How a 63-residue minibinder sits on a signal peptidase, one replacement at a time

The surface in question belongs to an S26 family signal peptidase from Ferrimicrobium sp., a member of the enzyme family that trims signal peptides from exported proteins. The binder covers a largely greasy face made of strands, a helix near the target's start and several loops. Tryptophans and tyrosines are common there, with charged residues scattered among them. All the structures and shifts in binding below were computed with a structure prediction model; none was measured.

Target sequence: MRRRARLALSLPSLVMASGALAWAMVQRYEVVGDSMCPTLTHGDRLLVLKWRWVPVGRILVLQDSHSDDPFIKRLVRRSHSSIWVEGDNSLGSTDSRQLGWFSNKSVVGWAIYRYYPSSRAGSLIGE

Starting binder: QRSFAAENGYDGARFLGPASEEDKRQIARAPDELAAIARKIPDPALRAILLAFIEVGRILNAQ

Co-folded model of the target and the binder:
Amino acid sequence: MRRRARLALSLPSLVMASGALAWAMVQRYEVVGDSMCPTLTHGDRLLVLKWRWVPVGRILVLQDSHSDDPFIKRLVRRSHSSIWVEGDNSLGSTDSRQLGWFSNKSVVGWAIYRYYPSSRAGSLIGE
Amino acid sequence: QRSFAAENGYDGARFLGPASEEDKRQIARAPDELAAIARKIPDPALRAILLAFIEVGRILNAQ
């Protein structure tokens, strides 16, 4: 009785609290360069969920020690604490094919949505 | 100035900070599309977080 009533009344509050926390975890990034063409184009602006456990096949933002800027690639493979990432533009992407495995600690987050430009806005999750 | 990596063909991503009001309006145009795709995510915790995120965005956009 007590658990049923309390849990039913608190579930919408827990959902809303999780959603609000997720908004606090969202960062915006601008795509620089053409390594993810045609999926992403230079100047695209993305919502990135600051979440290290990203499903394989999804688009990541990473922090690379070879650059002052983070970069964006697709997660192709994960092995323990290492990830293999590739740009969708194989001819114009420097990625794991040249650099090898990256640490999972390099992951900044999961790019889930392109919000700019408005003409190309849409979800990235089903890509 | 663009980063050195971008100018030399290296790709990158520039951090832009919190969403602006214009950016929020663009995000809010596709809540049903994002929700439909989020429902396909097999991890139930991540799915619930993304669906909650979308619902908060829907509420914010209705104001």
């Amino acid at each position: 009785m007590r658990r049923r009533a309390r849990l039913a009344l608190s579930l919408p509050s827990l959902v809303m609290a999780s959603g609000a926390l997720a908004w606090a975890m969202v960062q915006r990034y601008e795509v620089v360069g053409d390594s993810m063409c045609p999926t992403l184009t230079h100047g695209d602006r993305l919502l990135v969920l600051k979440w290290r456990w990203v499903p394989v096949g999804r688009i990541l933002v990473l922090q690379d020690s070879h650059s002052d800027d983070p970069f964006i690639k697709r997660l192709v493979r994960r092995s323990h604490s290492s990830i293999w990432v590739e740009g969708d533009n194989s001819l114009g992407s420097t990625d794991s094919r040249q650099l090898g495995w990256f640490s999972n600690k390099s992951v900044v987050g999961w790019a889930i949505y392109r919000y700019y430009p408005s003409s190309r806005a849409g979800s990235l999750i089903g890509e | 100035q663009r980063s050195f990596a971008a100018e030399n063909g290296y790709d990158g991503a520039r951090f832009l900070g919190p969403a602006s009001e214009e950016d929020k309006r663009q995000i809010a145009r596709a809540p049903d599309e994002l929700a439909a795709i989020a429902r396909k995510i097999p991890d139930p915790a991540l799915r619930a977080i993304l669906l909650a995120f979308i619902e908060v965005g829907r509420i914010l956009n209705a104001q």

In the starting model, the binder's G12, A13 and R14 paired through their backbones with the target's V32, P70 and E30, and R14 also formed a salt bridge with E30. The binder's second helix lay against the target's Y113 and Y115. Its third helix ran past W23, W51 and the target's N-terminal helix. Each design below was compared with the current lead, which at first was this starting binder.

1. The first design was A5H, in the binder's first helix. A5 had no steady contact with the target. The way I see it, A5H was a predicted non-event for binding, so the starting binder stayed the current lead. H5 did reach the target, packing on D69 and F71 and hydrogen-bonding to the backbone of P70. The whole pose shifted too, and contacts lost elsewhere may have offset the new ones.

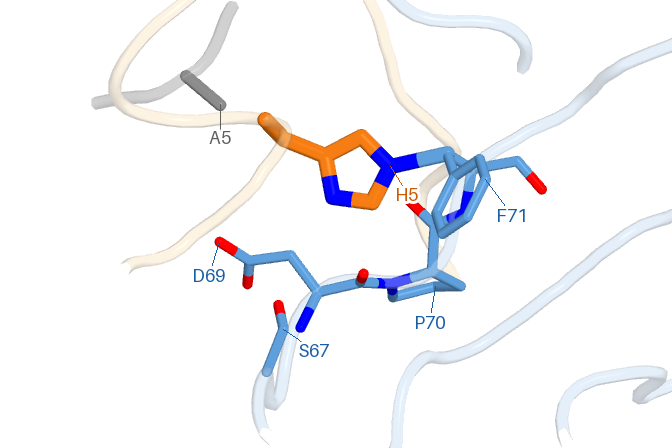
Close-up of A5H, with the old side chain in gray, the new one in orange and target residues S67, D69, P70 and F71 in blue. In every panel, a dashed line is a polar contact in that particular model; the text goes by what most predictions agree on, which may be fewer bonds.

2. Next came R29Q, in the second helix. R29 made no steady contact with the target. Predicted annotation for R29Q: affinity-neutral, and the lead did not change. Q29 made no steady contact either. Swapping a charged side chain for a neutral polar one probably matters little where neither meets the target.

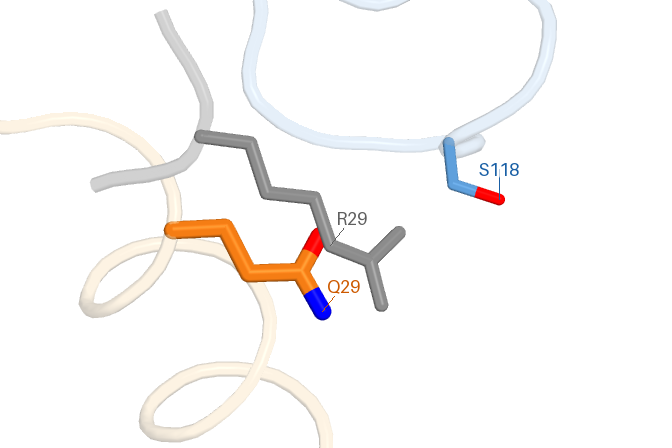
Close-up of R29Q, with target residue S118 drawn.

3. The next design was D23M, also in the second helix. D23 packed on the target's R28 and Y115 and formed a salt bridge with R28. The binder with D23M was predicted to match the current lead, which was kept. M23 still packed on R28 and Y115 and added L47, but the salt bridge was gone. Extra nonpolar packing may have made up for the lost charge pair.

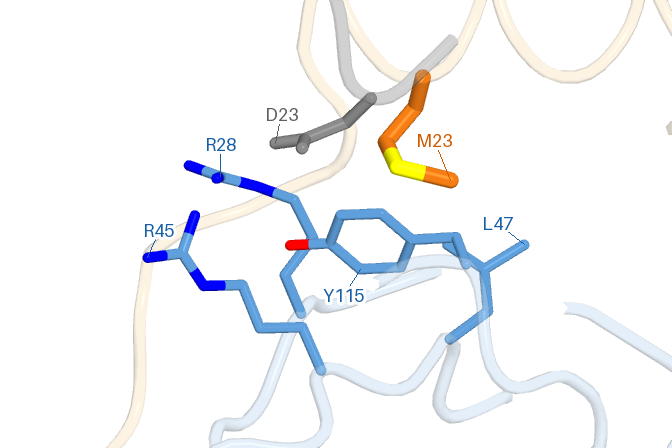
Close-up of D23M, with target residues R28, R45, L47 and Y115 drawn.

4. A30L enlarged a small side chain in the second helix. A30 packed on the target's Y113. In this binder, A30L was not predicted to alter binding, and the lead stayed as it was. L30 kept Y113 and added S123 and I125. Meanwhile D23 lost its salt bridge with R28 and I41 lost W110, so the larger side chain's gains may have been cancelled elsewhere.

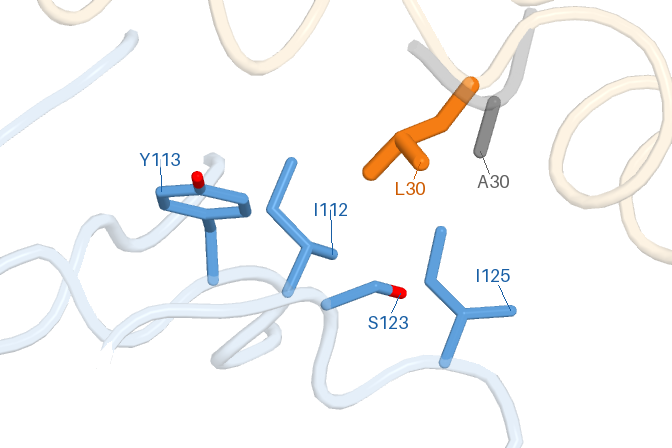
Close-up of A30L, the old binder laid onto the new pose, with target residues I112, Y113, S123 and I125 drawn.

5. F53M fell in the third helix. F53 packed on the target's A22, W23, V26 and I112, and its backbone hydrogen-bonded to W23. The way I see it, F53M was a predicted non-event for binding, and F53 was retained. M53 still packed on A22, W23 and V26, though it lost I112 and the backbone bond. Both side chains are large and nonpolar, which may be why the exchange cost so little.

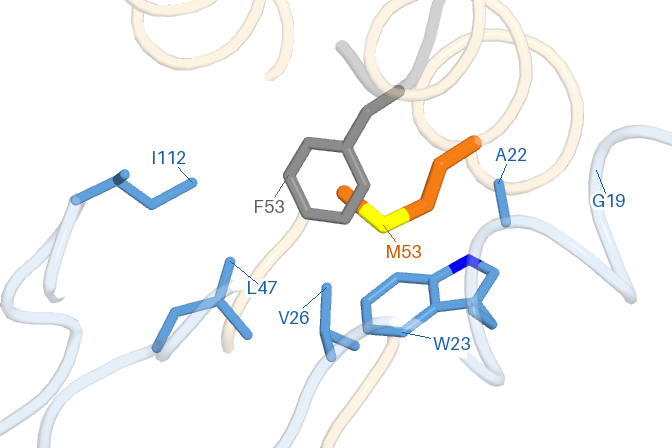
Close-up of F53M, with target residues G19, A22, W23, V26, L47 and I112 drawn.

6. A13V was made in the binder's pairing strand. A13 packed on the target's Y29 and P70 and shared a backbone-to-backbone hydrogen bond with P70. Predicted annotation for A13V: affinity-neutral, so A13 stayed in the lead. V13 kept all of that and also packed on E30, V61, F71 and I72. The contacts don't explain why this broader nonpolar packing brought no predicted benefit.

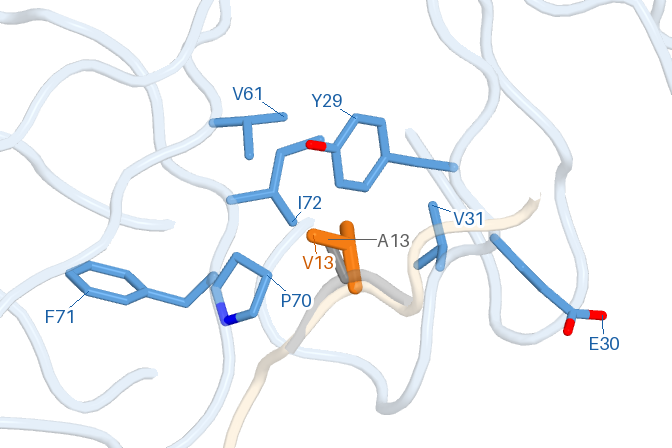
Close-up of A13V, with target residues Y29, E30, V31, V61, P70, F71 and I72 drawn.

7. I41V trimmed a loop residue. I41 packed on the target's W110 and I125. The binder with I41V was predicted to match the current lead, which remained unchanged. V41 held on to W110 but lost I125, as might be expected of a smaller side chain. The pose shifted as well, so the balance can't be pinned on this one position.

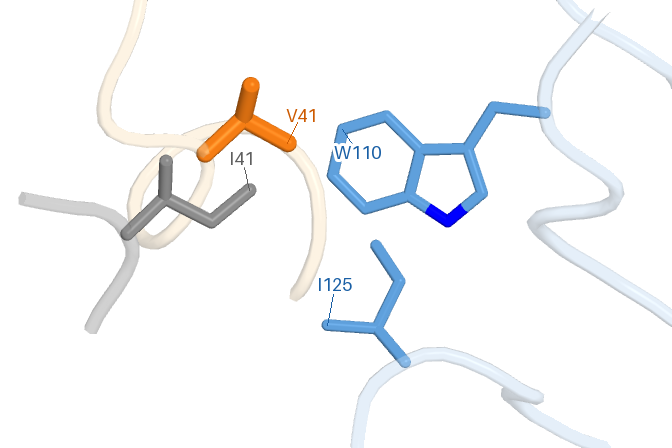
Close-up of I41V, with target residues W110 and I125 drawn.

8. D11W put a bulky aromatic in the loop before the pairing strand. D11 packed on the target's S35 and hydrogen-bonded to it. In this binder, D11W was not predicted to alter binding, and D11 was kept. W11 gave up S35 and packed on V32 and D69 instead. The new aromatic packing may have offset the lost polar contact.

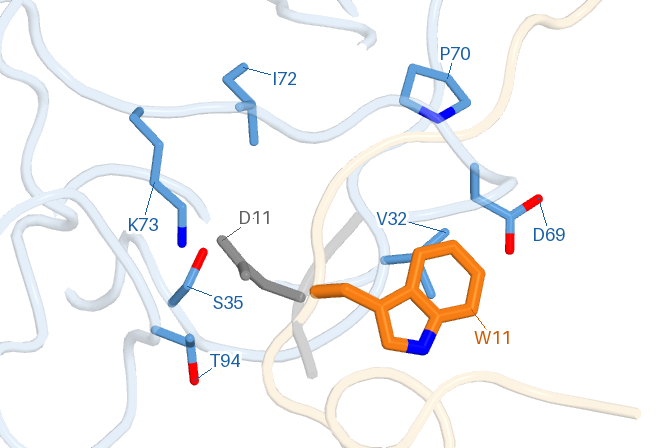
Close-up of D11W, with target residues V32, S35, D69, P70, I72, K73 and T94 drawn.

9. L46E replaced a nonpolar side chain with an acidic one in the third helix. L46 packed on the target's W51 and P55. The way I see it, L46E was a plain predicted gain for binding, and it became the current lead. E46 kept P55, exchanged W51 for W110 and formed a salt bridge with R58. That pairing of opposite charges is the likeliest reason, although contacts also changed elsewhere, including a new salt bridge between D23 and R45.

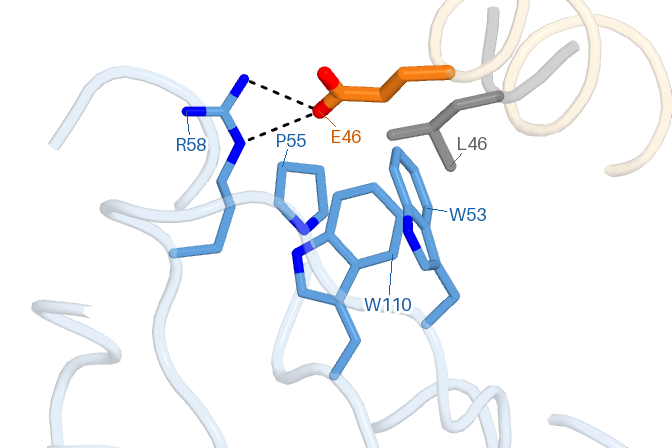
Close-up of L46E, the old binder laid onto the new pose, with target residues W53, P55, R58 and W110 drawn.

10. With E46 in place, P18E changed the loop after the binder's strand. P18 had made a backbone hydrogen bond to the target's R28. Predicted annotation for P18E: affinity-enhancing, by a plain margin, and it was carried forward alongside E46. Yet E18 made only slight contact with R28, and D23 lost its salt bridge with that same arginine. An acidic side chain near a basic one may help through charge, but the contacts leave the gain largely unexplained.

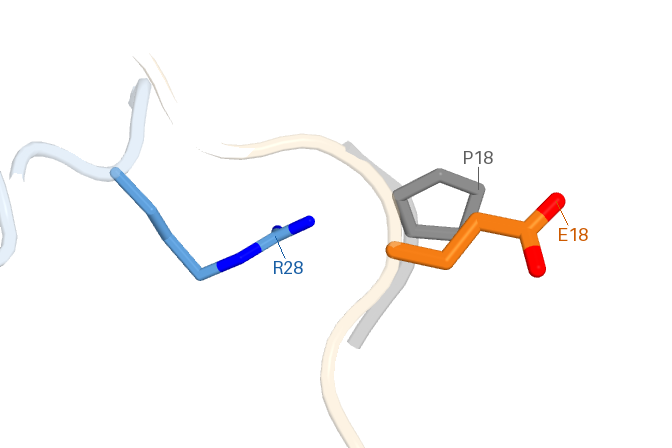
Close-up of P18E, with target residue R28 drawn.

11. G57I gave a side chain to a bare position in the third helix. G57 had only grazed the target's W23. The binder with G57I was predicted to outbind the current lead by a large margin, and it took over as lead. I57 packed on V26 and L47, while nearby L50 picked up I112 and V56 picked up M25. Filling a nonpolar spot with a nonpolar side chain is the probable reason.

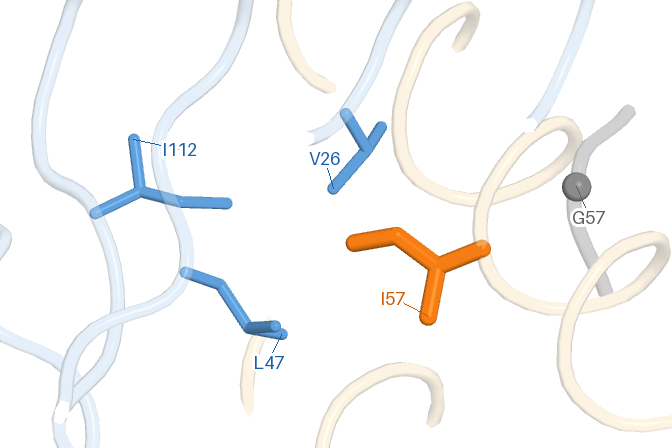
Close-up of G57I, the old binder laid onto the new pose, with target residues V26, L47 and I112 drawn.

12. F53Y returned to position 53, where F53 in the new lead packed on the target's M25, L49 and W51. In this binder, F53Y was not predicted to alter binding, so phenylalanine stayed. Y53 kept those three contacts, added V26 and hydrogen-bonded through its side chain to the backbone of K50. Tyrosine keeps the aromatic ring, which may explain why it was tolerated; the added polar contact brought no clear gain.

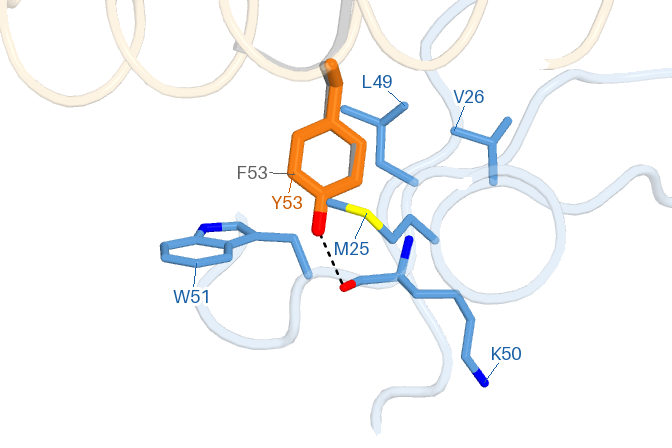
Close-up of F53Y, with target residues M25, V26, L49, K50 and W51 drawn.

13. F15Y made a similar exchange in the pairing strand. F15 packed on the target's Q27 and Y29. The way I see it, F15Y was a predicted non-event for binding, and F15 was kept. Y15 packed on the same two residues, in line with two aromatic side chains of similar size.

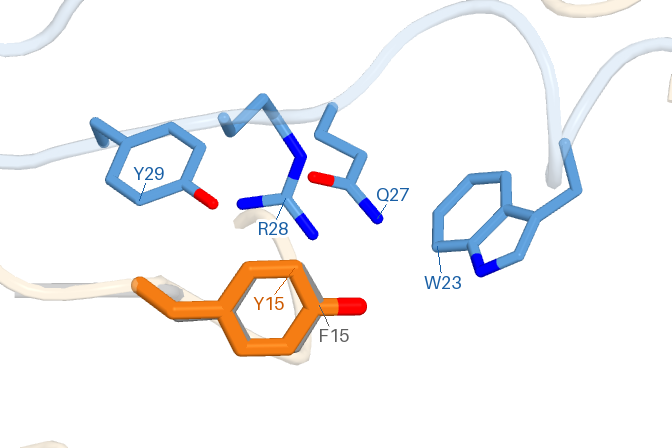
Close-up of F15Y, with target residues W23, Q27, R28 and Y29 drawn.

14. Q26L swapped a polar side chain for a nonpolar one in the second helix. Q26 packed on the target's Y115 and S118. Predicted annotation for Q26L: affinity-neutral, with Q26 left in the lead. L26 kept both contacts and added Y116. Much of the packing was shared, so polarity at this position may count for little.

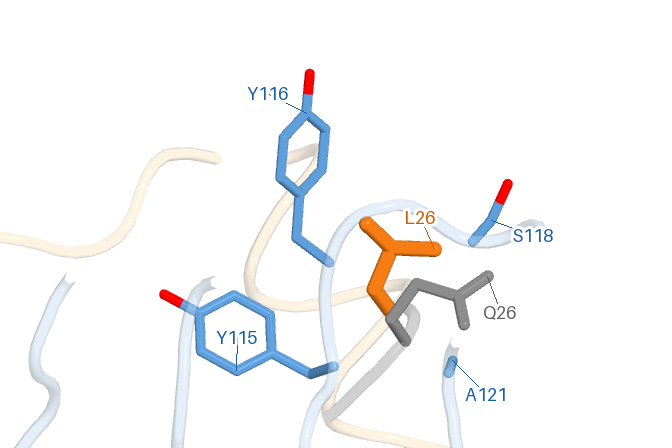
Close-up of Q26L, with target residues Y115, Y116, S118 and A121 drawn.

15. I57F tried an aromatic at position 57, where I57 packed on the target's V26 and L47. The binder with I57F was predicted to underperform the current lead, so isoleucine stayed. F57 kept L47 but lost V26, and neighboring F53 and V56 lost contacts with W51 and M25. The larger ring probably fit this spot less well.

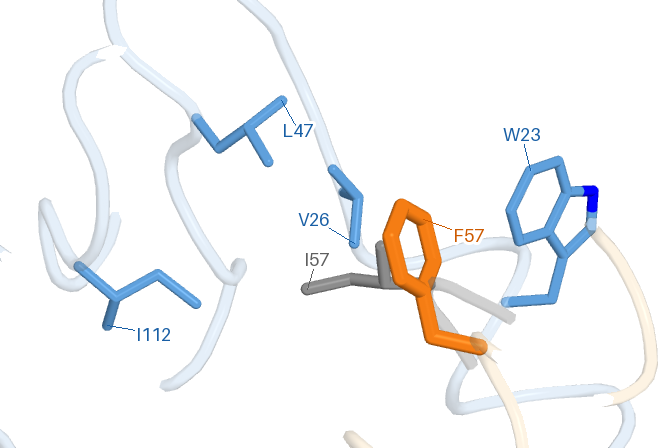
Close-up of I57F, with target residues W23, V26, L47 and I112 drawn.

16. A19P stiffened the loop leading into the second helix. A19 packed on the target's R28. In this binder, A19P was not predicted to alter binding, and A19 was retained. P19 packed on R28 just as alanine had, so the local contact offers no reason to expect a difference.

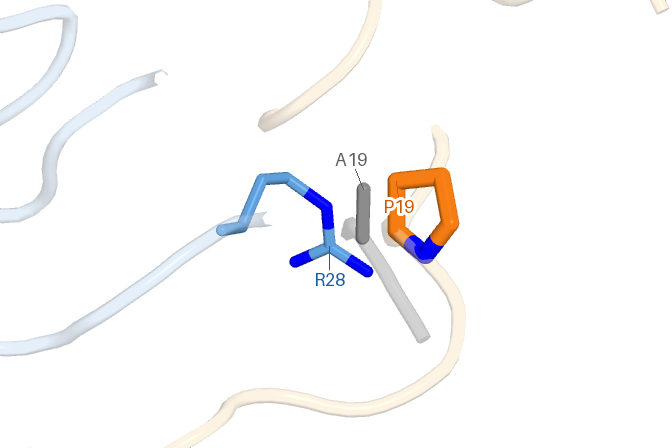
Close-up of A19P, with target residue R28 drawn.

The overall best was therefore the starting binder carrying L46E + P18E + G57I, with predicted binding far stronger than at the start and a confidently modelled interface.

Final binder: QRSFAAENGYDGARFLGEASEEDKRQIARAPDELAAIARKIPDPAERAILLAFIEVIRILNAQ

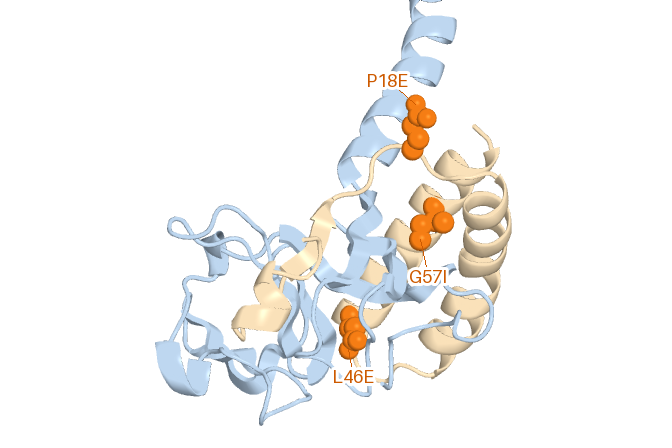
The whole final complex, with the target in pale blue, the binder in pale orange and the side chains that differ from the start as orange spheres.

What does this target want from a binder? The predictions favor a third helix that buries nonpolar side chains against the target's W23, V26 and L47. Position 57 stood out: isoleucine was much better than glycine, and phenylalanine was worse than isoleucine, so a mid-sized aliphatic looks preferable to either no side chain or a bulky ring. Position 53 needs a large side chain that can pack, but methionine and tyrosine did about as well as phenylalanine in the leads where each was tried.

Charge matters at the edges. The predictions favor an acid at position 46, where it can pair with the target's R58. They also favor glutamate over proline at position 18, near R28, though the reason there is much less certain. In the pairing strand, the backbone bonds of G12, A13 and R14 persisted into the final model, and bulkier or more polar side chains at 13 and 15 added nothing clear.

The main things to avoid are overfilling position 57 and counting contacts as if each one were a gain. H5, L30 and V13 all touched more of the target than the residues they replaced, yet none was predicted to bind better.